# Mutating a minibinder against a DUF4123 domain

The target was a DUF4123 domain-containing protein from Enterobacterales.

Target sequence: MNRLNKIDLPTDQKEASALIKEYLFGSVSLFMSEDVTVVRPEFGASCSTYAVIDAMYKPDISIFLDAYDTEWECLWKGESQEHFELFAPYIVKVTPDTQFSEWLLESGWGKEWGIYLRSYLPLSKLTHHLRKFNQIYNEIDERWVMFRYYAPVTVKTFIPFMSASDFAEFTDGITQIISEDPEQRRLLVI

Starting binder: VKVELLRVVKVTDDDDDEDGKEVLFKVTNDDGEVIYVPAELPSNAKKSDVQELVDELKEIFENL

Modelled complex:
């Protein structure tokens, strides 16, 4: 059972850019019914867009996040943040039609710096949620390993195939996961 | 008992053809304990089919 949806990008760059922006910033269907209206107290009024950028692939990302005055957090805390912040994943709220969003898509698309998330959660709640998953237990090797959920390869090869229980827990509060697949000129959506 | 619809996930087979929908629920009992419950629906499932699953889950967990 594969949860990965593949969206071919048109050859025309303007059309491709428009399609990318539609997925990143367009409307997202709520899966709530009137009887199961799950307006969770922590949800905002609209579905926001977040980028999770791996400093291993964009080492100076925190400088840009500050320079554009964005709303962002480092996903590692404590000793990991203090010792390895140049390799940490950073989450940033991406507002459409801003200098930051235009820079991010112009400079970063195709570079596989990270992934995008659609969520009704505010940044602080989404960050708290994601931090719980920075490590997972590898039953084959019988040890804890870093879970790089923010890597495009992980979105392509691991997340879609997670057990239903693990997938539901990980995606609780995450409406969509969006990754680039530049070798195939596609978006990947979960 | 509280049943929250988390997601409806389009599922594909090995040929990238849609093979139905996975519906993910979060069930919270009156003690605050959480269980994540998956269900499967056909590709042409409607909103009413999801609501029937919600009603069934409420009955099941209210009788535990």
């Amino acid at each position: 059972m594969n949860r990965l949806n593949k969206i071919d990008l048109p050859t025309d760059q303007k059309e491709a850019s428009a399609l990318i922006k539609e997925y990143l910033f367009g409307s997202v269907s709520l899966f709530m019914s009137e009887d199961v209206t799950v307006v969770r107290p922590e949800f905002g009024a609209s579905c926001s867009t977040y980028a999770v950028i791996d400093a291993m692939y964009k080492p100076d990302i925190s400088i840009f996040l500050d320079a554009y005055d964005t709303e962002w957090e480092c996903l590692w805390k404590g000793e990991s943040q203090e010792h390895f912040e140049l390799f940490a994943p950073y989450i940033v709220k991406v507002t459409p039609d801003t200098q930051f969003s235009e820079w991010l898509l112009e400079s970063g698309w195709g570079k596989e710096w990270g992934i995008y998330l659609r969520s009704y959660l505010p940044l602080s709640k989404l960050t708290h949620h994601l931090r719980k998953f920075n490590q997972i237990y590898n039953e084959i090797d019988e040890r804890w390993v870093m879970f790089r959920y923010y890597a495009p390869v992980t979105v392509k090869t691991f997340i879609p195939f997670m057990s239903a229980s693990d997938f539901a827990e990980f995606t609780d509060g995450i409406t969509q996961i969006i990754s680039e697949d530049p070798e195939q000129r596609r978006l990947l959506v979960i | 008992v509280k049943v929250e619809l988390l997601r409806v996930v389009k599922v594909t087979d090995d040929d990238d053809d849609e093979d139905g929908k996975e519906v993910l629920f979060k069930v919270t009992n009156d003690d605050g304990e959480v269980i994540y419950v998956p269900a499967e629906l056909p590709s042409n499932a409607k909103k009413s089919d999801v609501q029937e699953l919600v009603d069934e889950l409420k009955e099941i967990f209210e009788n535990l």

All structures and binding outcomes here came from computation, and none from experiment.

## The binder's sheet

R7→L/E22→D/P38→I probably left the binder holding the target less tightly than the starting design, which remained the parent. Binder R7 had hydrogen-bonded to the backbone of target I174, T175 and I190, while binder E22 formed a salt bridge with target R3 and binder P38 lay against target A164. The mutant could not be placed reliably. Leucine's side chain cannot hydrogen-bond and aspartate reaches less far than glutamate, so lost polar contacts were a plausible cause.

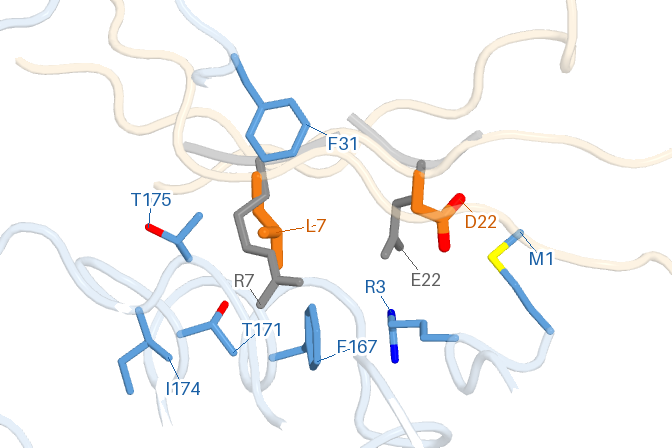
R7→L and E22→D overlaid on the parent's pose near target R3, I174 and T175, with old side chains gray, new ones orange and target residues blue. In every panel, a dashed line is a polar contact in that particular model; some don't hold up in repeat predictions, and the text doesn't count them.

L5→F was predicted to leave the binder about as potent as the parent, and was not kept. Binder L5 had rested on target F31. Phenylalanine preserved the hydrophobic character, but the mutant's pose was too uncertain to say what the ring touched.

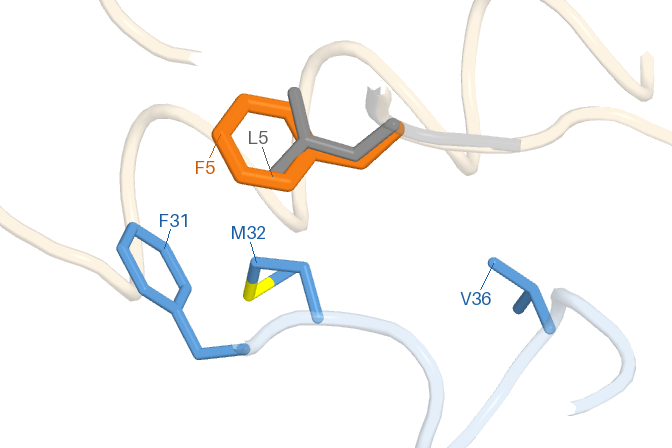
L5→F with target F31, M32 and V36.

In the L6→V/Y36→L/E40→T mutant, predicted recognition of the target was poorer, and the parent stayed. Binder L6 had touched target D172, and binder E40 target M1. Binder Y36 had covered target A168, E169 and D172, hydrogen-bonding to the last. No dependable pose emerged, though losing the tyrosine's broad ring and hydroxyl may have contributed.

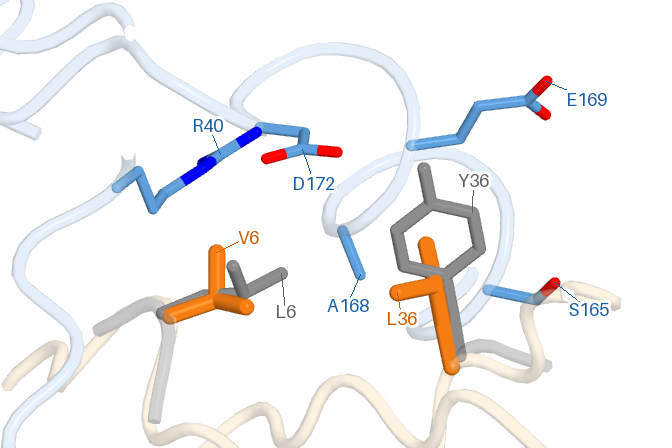
Y36→L and L6→V overlaid on the parent's pose near target A168, E169 and D172.

## The binder's helix and nearby positions

L5→F/K47→V/Q51→L made the binder bind better in the prediction, and this mutant became the parent. The pose shifted, and binder position 5 moved from target F31 to V39 and F43, with a backbone hydrogen bond to target R40. Binder K47 had only grazed target M32, whereas V47 packed against target E34 and V36 and made a backbone hydrogen bond with E34. Binder L51 traded the glutamine's hydrogen bond to target S33 for packing on V39.

The gain plausibly came from matching a largely nonpolar patch with nonpolar side chains. Since L5→F alone had made little difference, one or both helix mutations seemed necessary.

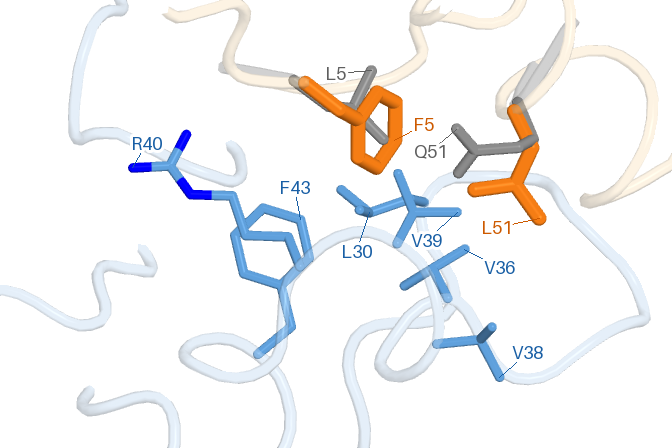
L5→F and Q51→L near target V36, V39 and F43, with the old binder overlaid on the new pose.

With L6→I/R7→E/K46→Y, the complex was expected to be far less stable, so the parent was retained. Binder L6 had made only glancing contacts, and binder K46 had leaned on target E34. Binder R7 had packed on target T171 while bonding to the backbone of I174, T175 and I190. The mutant had no trustworthy pose. Glutamate cannot donate hydrogen bonds as arginine does, which may explain part of the loss.

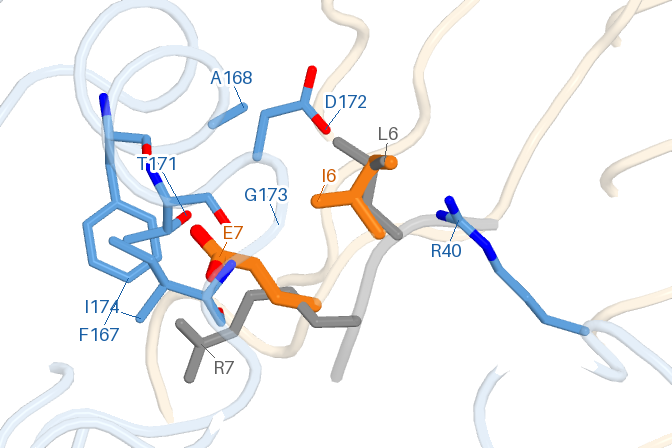
R7→E and L6→I overlaid on the parent's pose near target T171, D172 and I174.

I35→Y probably left the binder gripping the target far less tightly, and was dropped. Binder I35, in the third strand, had no consistent contact with the target, and the mutant could not be positioned with confidence. Contacts did not explain this result; the larger ring may have disturbed the binder's own fold.

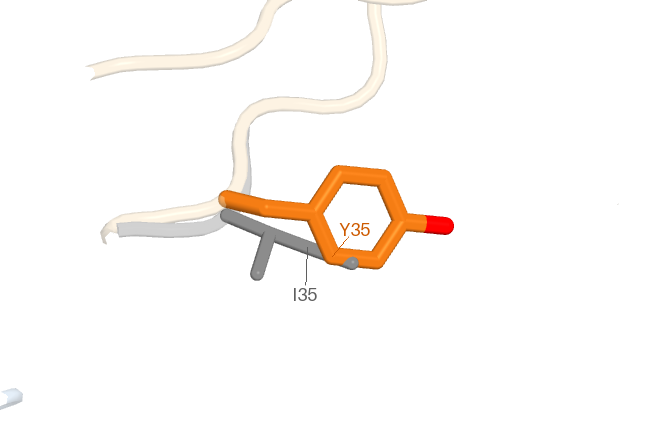
I35→Y overlaid on the parent's pose, with no target residue near enough to draw.

## Around the target's N-terminus

V11→G/E22→R was predicted to render the binder far less potent than the parent, and was discarded. Binder V11 had packed against target M1 and R3, while binder E22 touched M1 and formed a salt bridge with R3. The new pose was unresolved, but either mutation could have hurt: glycine removes a side chain and tends to weaken a strand, and arginine would face a like charge.

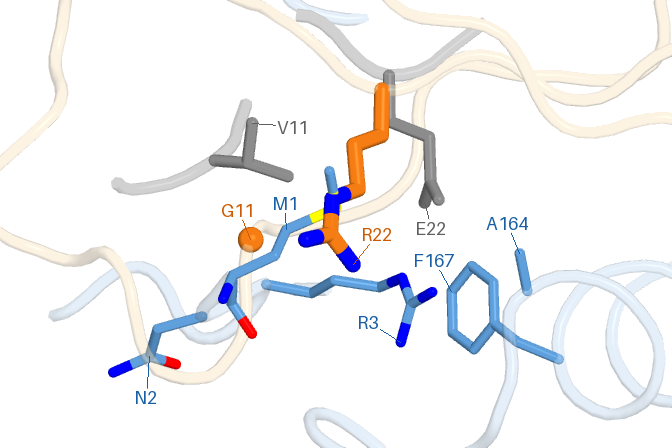
E22→R and V11→G overlaid on the parent's pose near target M1, N2 and R3.

In the V11→L mutant, predicted recognition improved, making it the new parent. Valine had touched target M1 and R3, whereas leucine in this model touched only M1, and binder E22 lost its contact with M1. Nearby, binder K10 gained a hydrogen bond to target N5, binder T12 one to the backbone of target N2, and binder D16 a salt bridge with target K6. The longer side chain may have helped seat the target's N-terminal segment along the binder's first strand.

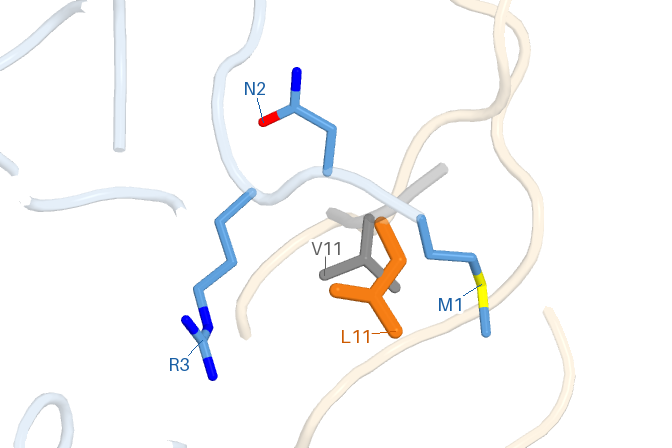
V11→L with target M1, N2 and R3.

D16→T/P38→S made the binder bind better by computation, and both mutations were carried forward. Binder loop residue 16 lost its packing and salt bridge with target K6, but binder D14 took over the pairing. In the third strand, binder S38 only brushed target A164, on which the proline had packed. Binder K10 now bonded to target N5 through the backbone, while hydrogen bonds from binder R7 to target I174 and from binder T12 to the target N2 backbone were lost. These exchanges did not clearly explain the gain, though serine may suit a strand better than proline.

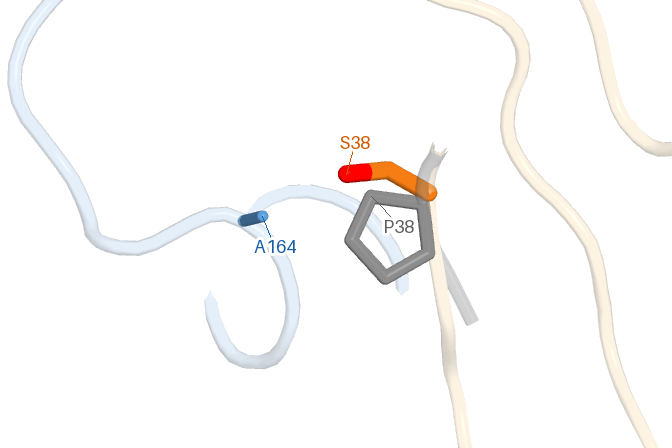
P38→S with target A164.

## Around binder positions 5 and 7

With R7→Y/A45→W, the modelled complex was far less stable, and the parent stood. Binder R7 had bonded to the backbone of target T175 and I190, and binder loop residue A45 had just reached target M32. No reliable pose was found. Either aromatic ring might have crowded the interface, and tyrosine may have been unable to reproduce arginine's hydrogen bonds.

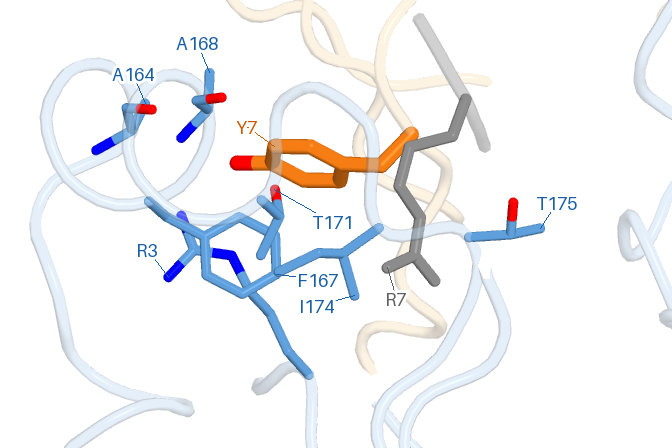
R7→Y overlaid on the parent's pose near target T171, I174 and T175.

F5→W/R7→D probably left the binder holding the target far less tightly, and was rejected. Binder F5 had fitted against target V39, R40 and F43, and binder R7 against the backbone of target T175 and I190. The mutant's placement was uncertain. Tryptophan may have been too large, and aspartate, like glutamate earlier, offered no side-chain hydrogen-bond donor.

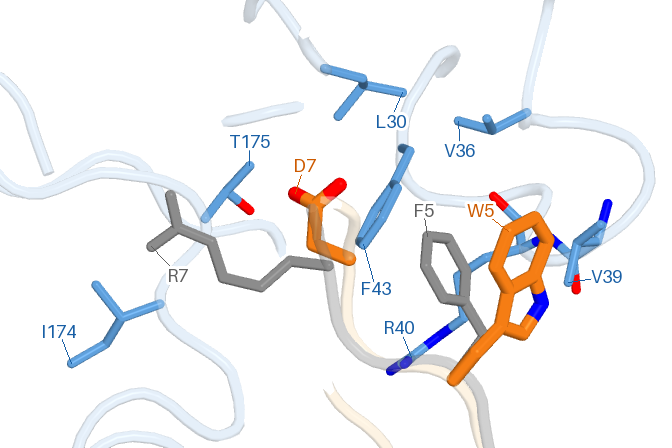
R7→D and F5→W overlaid on the parent's pose near target V39, F43 and T175.

F5→L/K21→Y was expected to make the binder less potent than the parent, which was kept. Binder L5 retained the contact with target V39 and the backbone hydrogen bond to R40, but no longer packed on R40 or F43. Binder Y21 still lay against target F31 and M32 but lacked the lysine's hydrogen bond to the F31 backbone. Leucine seemed to fill the patch less fully than phenylalanine, although the two mutations' effects could not be separated.

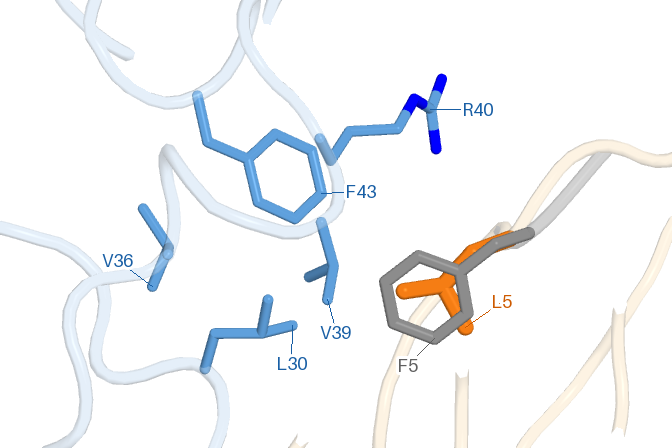
F5→L with target V39, R40 and F43.

In the R7→N/K46→T mutant, predicted recognition was better, and it took over as parent. Binder N7 gave up the bond to target I190, but kept one to the T175 backbone and also packed against T175. Binder T46 only skimmed target F31 and E34, where the lysine had packed on E34. Binder K21 lost its hydrogen bond to target F31. Unlike the leucine, glutamate, tyrosine and aspartate tried earlier, asparagine is both compact and a hydrogen-bond donor. That may have suited the site, though K46→T could also have supplied the gain.

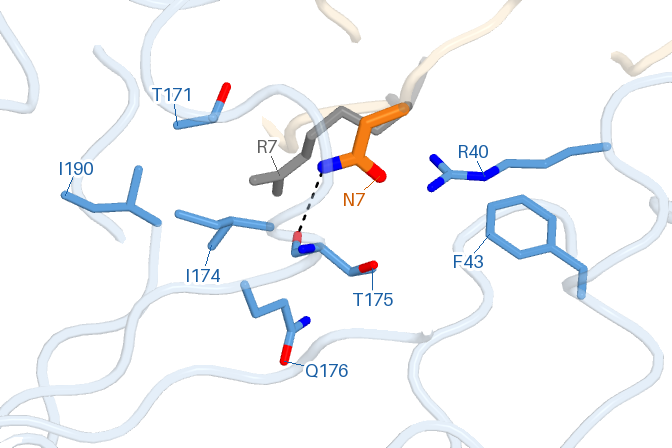
R7→N with target I174, T175 and I190.

## The second and third strands and their neighbours

Y36→L/V47→E made the binder bind far worse in the prediction, and was not adopted. Binder L36 still touched target S165, A168 and E169, but lost both packing and the hydrogen bond with D172. Binder E47 left target E34 and V36 for F31, M32 and the backbone of S33, perhaps repelled by E34. Binder L6 also lost target D172, and binder N7 switched from target T175 to I174. Two separate patches were thus disturbed at once, and either could have driven the decline.

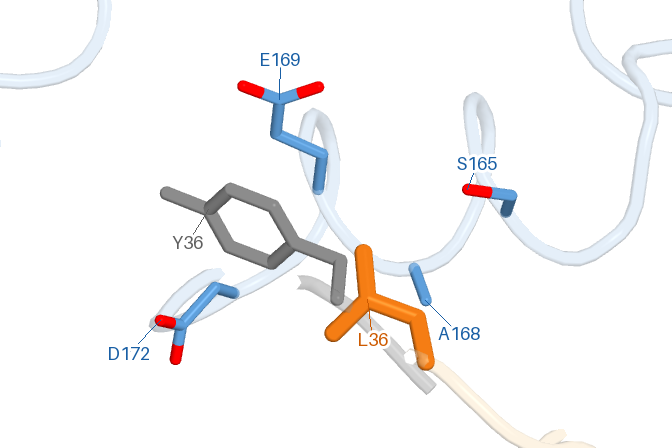
Y36→L with target S165, A168, E169 and D172.

With L11→T/K21→R, the complex was expected to be about as stable as before, and the parent was left unchanged. Binder T11 packed on target M1 and R3, as leucine did in this parent, and binder R21 kept the lysine's contact with target F31. Binder E22 and E40 gained contacts with target M1, while binder T12, D13 and D14 lost interactions with target L4, M1 and K6, respectively. Gains and losses may have roughly cancelled.

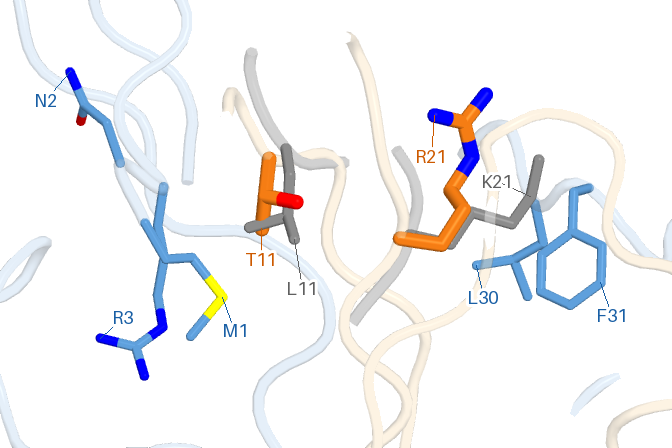
L11→T and K21→R with target M1, R3 and F31.

## What the target wants from a binder

The best design carried L5→F/R7→N/V11→L/D16→T/P38→S/K46→T/K47→V/Q51→L. It was predicted to bind far better than the starting design, with a confidently modelled interface.

Final binder: VKVEFLNVVKLTDDDTDEDGKEVLFKVTNDDGEVIYVSAELPSNATVSDVLELVDELKEIFENL

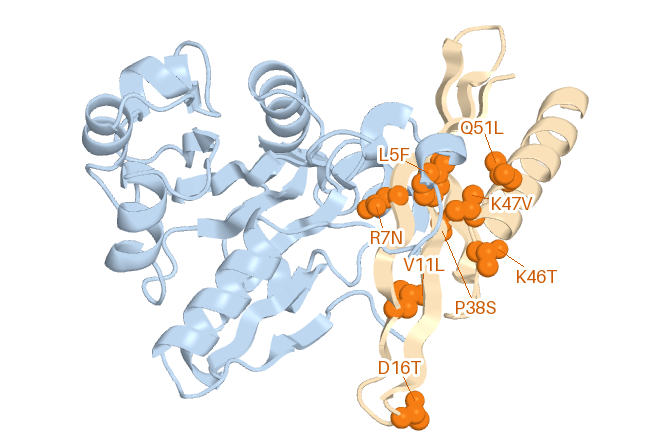
The final complex, with the target pale blue, the binder pale orange and side chains that differ from the start as orange spheres.

The predictions favored nonpolar coverage of target F31, V36, V39 and F43, supplied by binder F5, V8, V47, V50 and L51. They also favored a first strand running alongside the target's N-terminus, with backbone hydrogen bonds from binder K10 and T12. At binder position 11, leucine beat valine against target M1, and threonine appeared tolerable.

The favored polar contacts were a hydrogen-bond donor at binder position 7 facing the target T175 backbone, and a tyrosine at position 36 spanning target S165, A168, E169 and D172. Salt bridges joined binder E22 to target R3, binder D14 to target K6, and binder K26 to target D172.

The predictions disfavored tyrosine at binder position 35, even though that site made no steady target contact. They also disfavored mutants with acidic, leucine or tyrosine side chains at 7, tryptophan at 5 or 45, glycine at 11, arginine at 22, leucine at 36 or glutamate at 47. Each of those came with other mutations, so its individual cost remained an inference.